# Minibinder design against a bacterial HTH cro/C1-type domain-containing protein

A helical phenylalanine, flanked by valine and leucine side chains, marked the site on this bacterial HTH cro/C1-type domain-containing protein. Several arginines bordered that hydrophobic patch, and the starting binder was a helical protein of 63 residues. All structures and binding outcomes here were predicted by computation, and none came from an assay.

Target sequence: MPEENQVEVSSGNVFADLGLSNPEERLLKAELVRKISEIITNLNLTQVQAAEILGIDQPKVSLLIRGRLSGFSTDRLMDYLNKLGSDVEITVKPKPENRKFAQIIVV

Starting binder: SETLRKLRKYLRKIRKKSKKYGTEPYHVMTLDDGESEETIRKAIRYLAKHFPQYREELEKLLQ

Backbone model:
């Protein structure tokens, strides 16, 4: 059985929980890539086929799939989602009163 | 770093095997190559704490 001290409530953003800089930006990039990877898998695309659709070379697709995100901007990642056939919808709403800081949430 | 490389490899491995792979292990896999060794070790301890089923393998990476 896990000990009580080994389980804690997450803020929903591991980067914030680790005390890293720009945790909302990090979360957004990570979640966009996770969705891209899901679509590639669900469409049964090889990395070569994904590269053709995305307009990038296969080694860059490999970096993307492996989570190596330093070479990818948020806007480029959203473009990749569009090229894979997905809309990106952004909703802005007030933060809930029970939360101290506003957050970026990816659904 | 060598620690981050091993961590990413392990996280990709369990991603393929687990239907209940949470988003947090995936998010940790995306840590930048430039992150400090201290940050990487903190992330490993975080995951070991939150995902006890992976603790043994994760803690080996701290050695």
């Amino acid at each position: 059985m896990p000990e009580e001290n080994q389980v804690e409530v997450s803020s929903g953003n591991v980067f914030a929980d680790l005390g890293l800089s720009n945790p909302e930006e990090r979360l957004l990039k990570a979640e966009l890539v996770r969705k891209i990877s899901e679509i590639i898998t669900n469409l049964n695309l090889t990395q070569v086929q994904a590269a053709e659709i995305l307009g990038i070379d296969q080694p860059k697709v490999s970096l993307l799939i492996r989570g190596r995100l330093s070479g990818f901007s948020t806007d480029r990642l959203m473009d990749y989602l569009n090229k894979l056939g997905s809309d990106v919808e952004i909703t802005v709403k007030p933060k809930p009163e029970n939360r101290k800081f506003a957050q970026i949430i990816v659904v | 770093s060598e620690t981050l490389r091993k961590l990413r490899k392990y996280l990709r491995k369990i991603r393929k095997k687990s239907k209940k792979y949470g988003t947090e292990p995936y998010h940790v896999m995306t840590l930048d190559d430039g992150e400090s060794e201290e940050t990487i070790r903190k992330a490993i301890r975080y995951l070991a704490k939150h995902f006890p089923q992976y603790r043994e393998e994760l803690e080996k990476l701290l050695q």

## The binder's third and fourth helices

In trial 1, predicted binding after Glu35→Phe/Tyr46→Asn/Lys49→Glu deteriorated sharply. In the parent (the best design so far), loop residue Glu35 formed a salt bridge with target Arg26. Binder Tyr46, in helix 3, covered target Val14, Asp17 and Leu18 and hydrogen-bonded to Asp17, while binder Lys49 grazed target Glu8. The variant could not be placed reliably, plausibly because it lacked both the bridging acid and the ring.

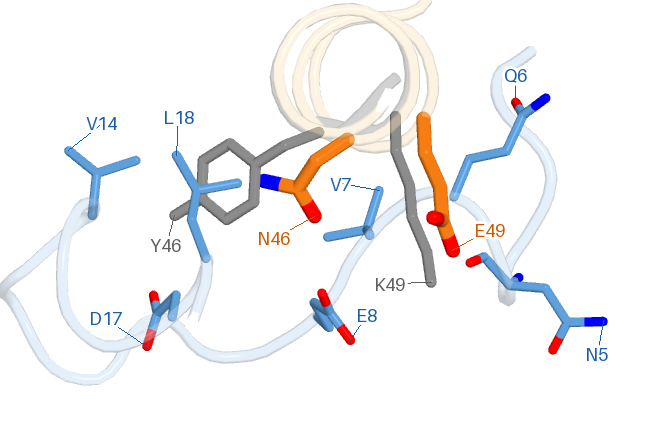
Tyr46→Asn/Lys49→Glu on the parent's pose, with old side chains gray, new ones orange, and target residues including Glu8, Val14, Asp17 and Leu18 blue. In every panel, a dashed line is a polar contact in that particular model; the text counts only contacts that most of the models share.

Trial 2 altered the binder by Arg55→Ser, and its modelled grip stayed about the same. Neither side chain made lasting contact with the target from this helix 4 position, and the starting design remained the parent.

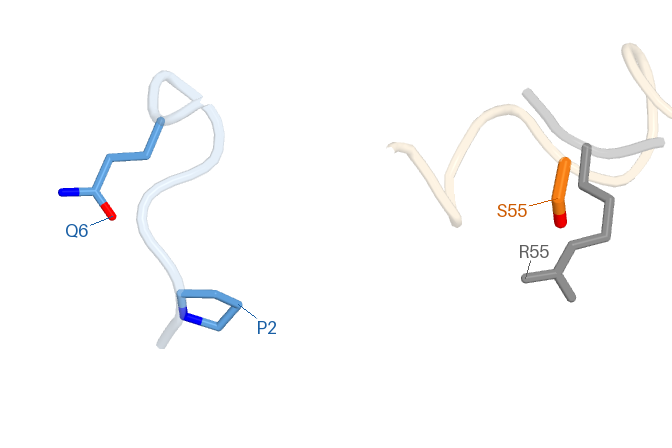
Arg55→Ser, shown with target Pro2 and Gln6.

## The binder's second helix and its surroundings

Thr30→Val, in trial 3, weakened predicted binding. The threonine, in helix 2, had rested against target loop residues Gly67 and Leu69. Valine has a similar shape without the hydroxyl, but the variant's placement was uncertain and the contacts did not explain the loss.

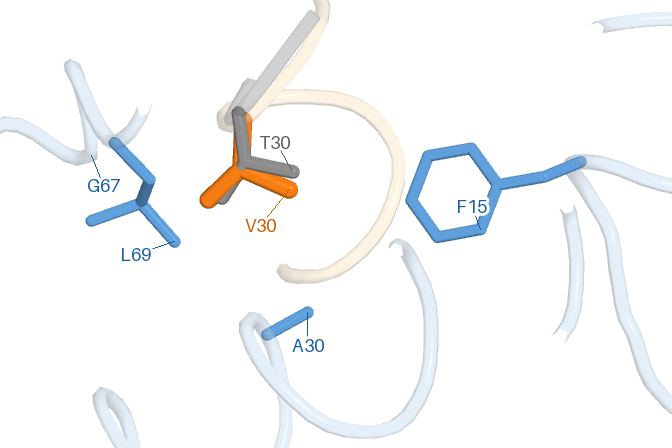
Thr30→Val beside target Phe15, Ala30, Gly67 and Leu69.

All told, the His27→Ala/Val28→Ala variant of trial 4 was predicted to bind more weakly. Binder His27 had nestled among target Val14, Phe15, Leu27, Ala30 and Glu31, hydrogen-bonding to the last, while binder Val28 touched target Val14. No dependable pose emerged, and the alanines probably left this patch underfilled.

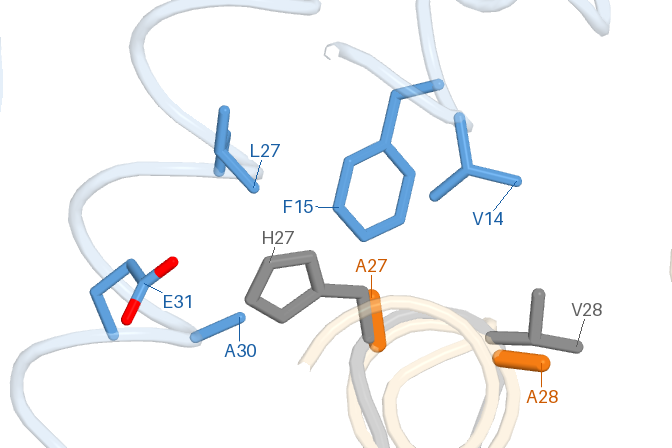
His27→Ala/Val28→Ala beside target Val14, Phe15, Leu27, Ala30 and Glu31.

In trial 5, computed binding after His27→Ala/Thr30→Phe/Arg55→Lys deteriorated. Binder Ala27 only brushed target Val14 and Phe15, and binder Lys55 stayed off the interface. The new phenylalanine reached target Ala30 and Val33 as well as Gly67 and Leu69, but the pose shifted, and binder Arg8 and Thr23 lost their packing against target Arg68 and Arg34, respectively. The ring may have displaced the helix or simply failed to compensate for the missing histidine.

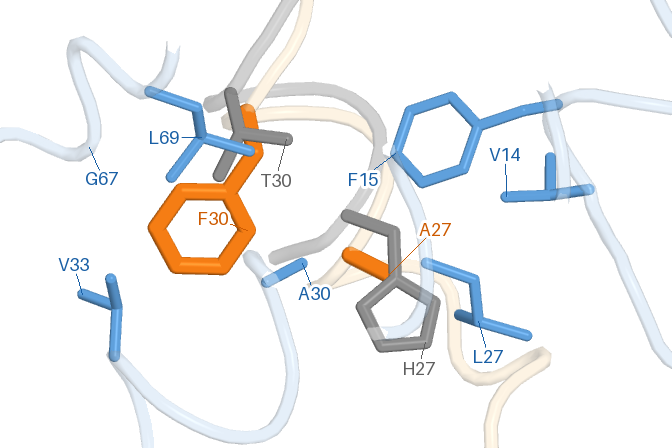
His27→Ala/Thr30→Phe with target Val14, Phe15, Ala30, Val33, Gly67 and Leu69.

Trial 6 altered the binder by His27→Arg/Met29→Gln/Tyr46→Glu, greatly loosening its predicted grip. Binder Met29 had only skimmed target Ile65, Arg66 and Gly67, whereas the histidine and tyrosine both covered the hydrophobic patch. Arginine may have fitted poorly there, and glutamate may have repelled target Asp17, but there was no trustworthy pose to confirm either idea.

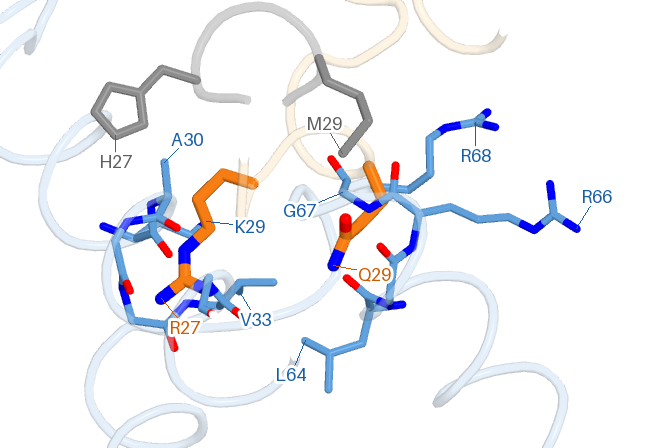
His27→Arg/Met29→Gln on the parent's pose, with target residues including Ala30, Glu31, Arg34, Ile65 and Arg66.

Arg55→Lys, in trial 7, left predicted binding essentially as it was. Lysine kept the charge and, like arginine, did not engage the target. Packing between binder Val28 and target Val14 lapsed without evident cost, and the substitution was not kept.

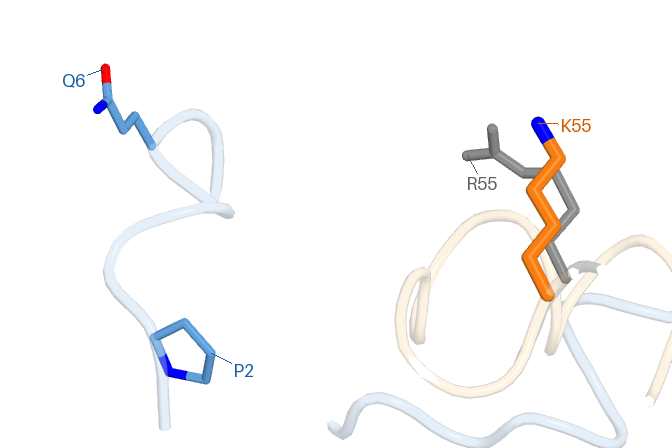
Arg55→Lys, shown with target Pro2 and Gln6.

The Glu24→Gln/Asp33→Leu variant of trial 8 was expected to bind far more weakly. Binder Glu24 had no stable partner, but Asp33, in the loop after helix 2, had formed a salt bridge with target Arg68. Losing that charge pair seemed the likelier cause, although it was not isolated and the variant's position was unresolved.

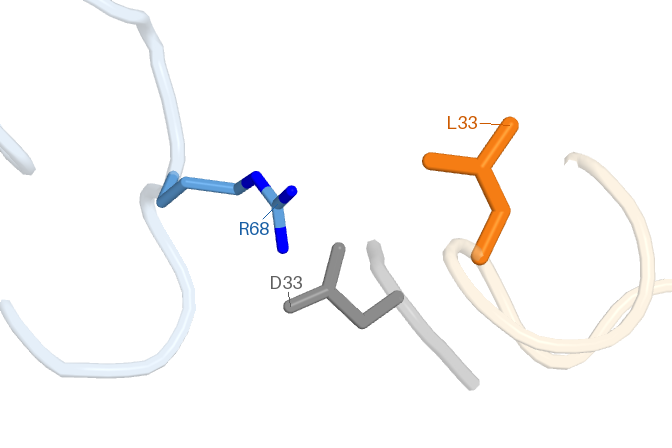
Asp33→Leu beside target Arg68.

In trial 9, predicted binding after His27→Gln improved. Glutamine kept the packing against target Val14, Phe15 and Leu27 and exchanged the hydrogen bond to Glu31 for bonds to the backbone of Gly12 and Val14. Binder Thr23 and Glu24 gained contact with target Glu31 and Val14, respectively, while binder Val28 and Ala43 eased away from target Val14 and Leu18. A flexible, neutral amide apparently suited this partly polar spot better than the ring did. This variant became the parent.

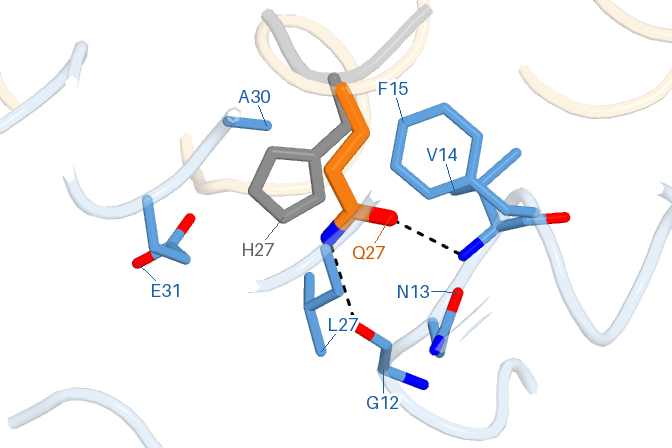
His27→Gln among target Gly12, Val14, Phe15, Leu27 and Glu31.

Val28→Ile/Leu31→Asp, in trial 10, greatly weakened modelled binding. Binder Val28 had been marginal to the interface, but loop residue Leu31 had lain against target Phe15. Placing a carboxylate against that ring was probably costly, though the pair was tested together and yielded no credible pose.

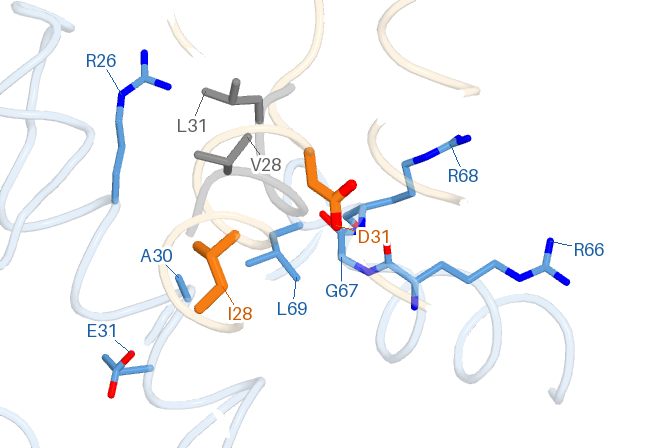
Val28→Ile/Leu31→Asp on the parent's pose, with target residues including Arg26, Ala30, Arg68 and Leu69.

Overall, the Glu24→Leu/Thr30→Val variant of trial 11 was predicted to bind much like the parent, and was not carried forward. Leucine gave up a hydrogen bond to target Ser10 and lay against Gly12 as well as Val14. Valine retained target Gly67 and Leu69 but lost Ala30. Since Thr30→Val alone had hurt the starting design, binder Leu24 or Gln27 may have offset its cost.

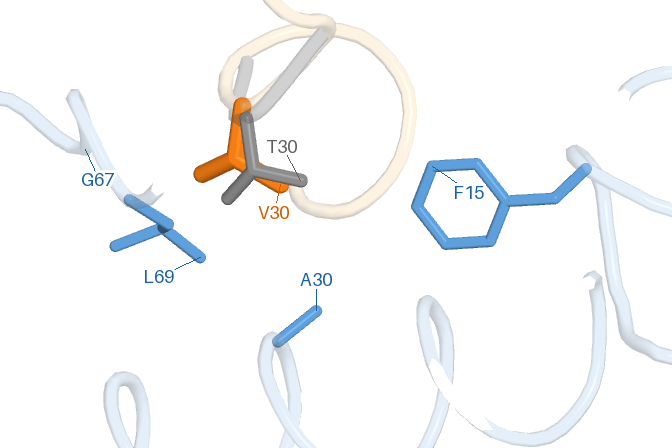
Thr30→Val with target Phe15, Ala30, Gly67 and Leu69.

## The surface around target Arg34 and its neighbours

In trial 12, computed binding after Gly22→Glu/Thr23→Pro/Tyr26→Phe improved. The loop glutamate only grazed target Arg34, while the proline leaned on it. The phenylalanine kept tyrosine's contacts with target Val33 and Arg34, though not Ala30. Binder Gln27 traded its backbone hydrogen bonds for one to target Glu31 and reached Ala30, and binder Met29 settled against target Arg66. Proline may have steadied the start of helix 2, but no substitution could be credited alone. All three were carried forward.

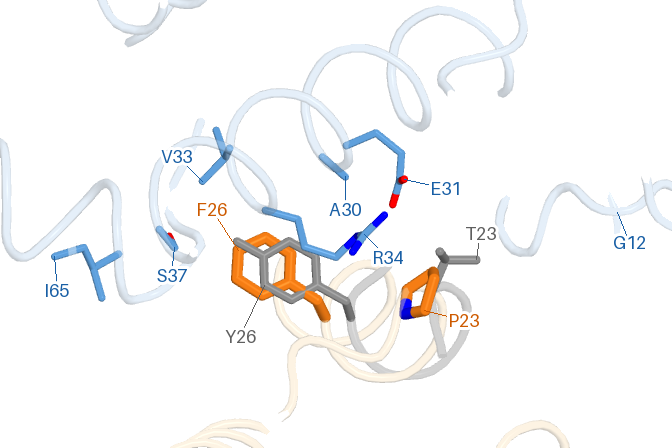
Thr23→Pro/Tyr26→Phe near target Ala30, Glu31, Val33, Arg34 and Ser37.

Trial 13 altered the binder by Glu24→Ile/Ile40→Val, tightening its predicted grip. Neither position had held a persistent contact in the parent, and afterwards binder Ile24 merely brushed target Val14. Elsewhere, binder Phe26 reached target Ser37, and binder Tyr46 regained its hydrogen bond to target Asp17. The benefit was therefore probably indirect, and this variant became the parent.

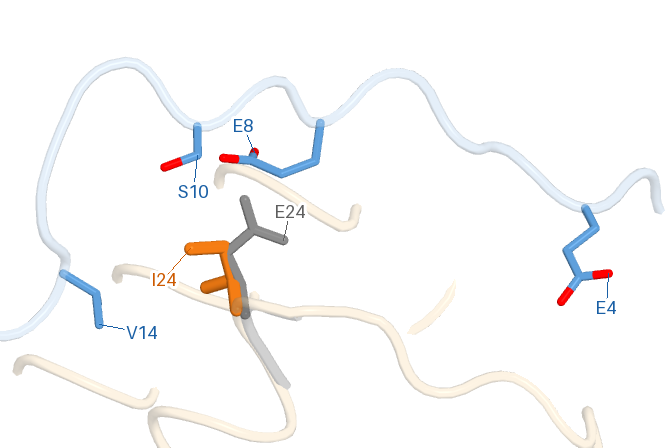
Glu24→Ile with target Glu4, Glu8, Ser10 and Val14.

Tyr21→Ser/Gln53→His, in trial 14, weakened predicted binding. The binder's loop tyrosine had stretched along target Arg34, Ser37, Glu38 and Thr41, hydrogen-bonding to Thr41 and the Ser37 backbone. Serine kept a main-chain hydrogen bond to target Arg34 but touched only Arg34 and Glu38, and a new bond from binder Arg15 to target Ser37 did not make up the difference. Binder position 53 stayed off the interface, pointing to the lost ring as the likely cause.

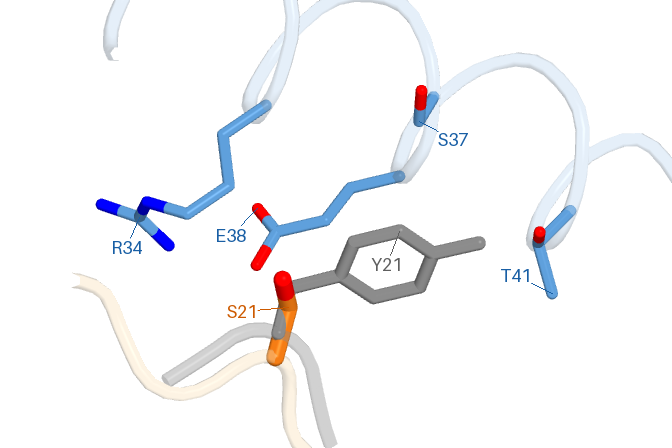
Tyr21→Ser beside target Arg34, Ser37, Glu38 and Thr41.

All told, the Val28→Leu/Thr30→Ser/His50→Gln variant of trial 15 was predicted to bind more weakly. Leucine made fuller contact with target Val14, but serine lost target Ala30, and binder Leu31 came away from target Phe15. Binder Tyr21 also lost its bond to the target's Ser37 backbone, while binder position 50 remained unengaged. Threonine's methyl group may have supported the local packing, though this was not tested separately.

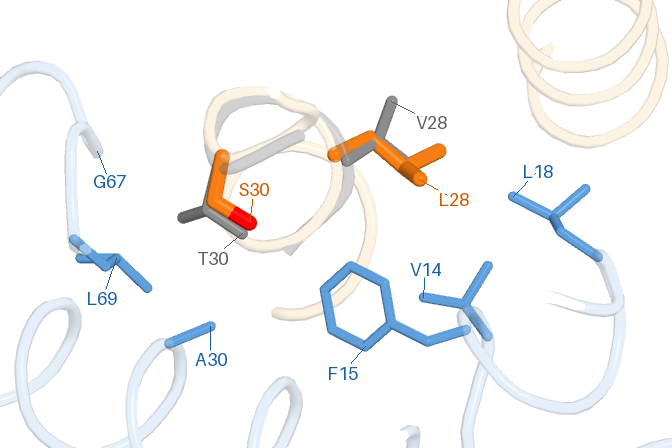
Val28→Leu/Thr30→Ser with target Val14, Phe15, Ala30, Gly67 and Leu69.

Trial 16 altered the binder by Arg8→Gln/Phe26→Glu/Lys42→Val, and its modelled grip loosened severely. Binder Arg8, in helix 1, had touched target Arg68 despite their like charges. The phenylalanine had covered target Val33, Arg34 and Ser37, and the helix 3 lysine had lain along target Leu18. Lost packing may have outweighed any relief of repulsion, but the variant could not be positioned with confidence.

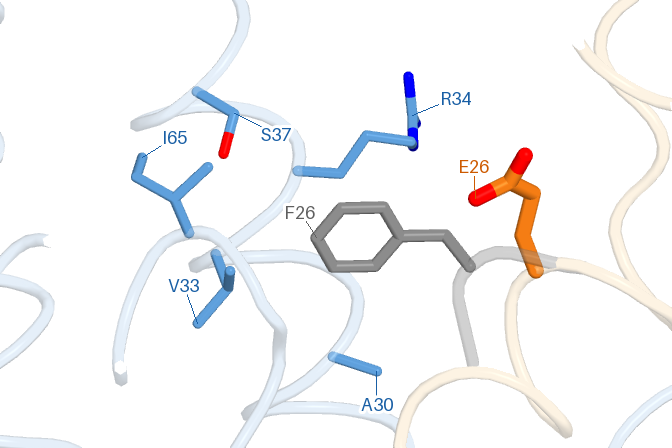
Phe26→Glu among target Ala30, Val33, Arg34, Ser37 and Ile65.

## The whole interface

The best design came from trial 13 and carried Gly22→Glu/Thr23→Pro/Glu24→Ile/Tyr26→Phe/His27→Gln/Ile40→Val. It was predicted to bind far better than the start, through a confidently modelled interface.

Final binder: SETLRKLRKYLRKIRKKSKKYEPIPFQVMTLDDGESEETVRKAIRYLAKHFPQYREELEKLLQ

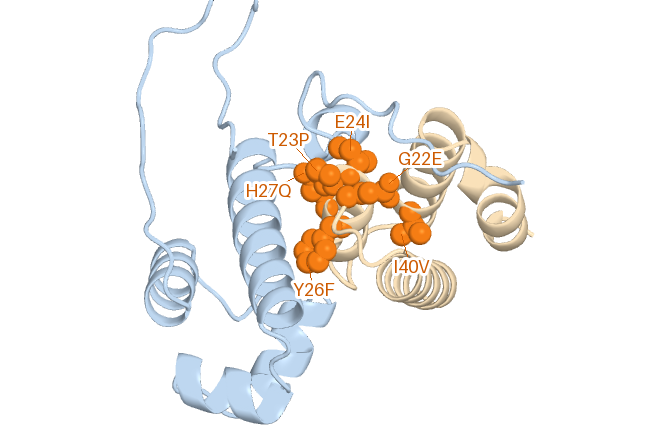
The final complex, with the target pale blue, the binder pale orange, and side chains that differ from the start as orange spheres.

The predictions favored a binder that covered the target's Val14, Phe15 and Leu18 patch while hydrogen-bonding at its rim. On the binder, that meant a neutral amide at position 27, the only gain traced to a single substitution, with leucine at 31 and tyrosine at 46. Along the target helix bearing Arg34, they favored aromatic rings at binder positions 21 and 26, accompanied by proline at 23. Threonine remained the safest choice at binder position 30, and acids at 33 and 35 paired with target Arg68 and Arg26, respectively. Binder position 55 tolerated both replacements tried.

The predictions disfavored variants with acids at binder packing positions 26, 31 or 46, hydrophobic replacements for the salt-bridging acids, alanine or arginine at 27, or smaller side chains at 21 and 46. Each of those warnings came from combined substitutions, so the contribution of any one position remained an inference.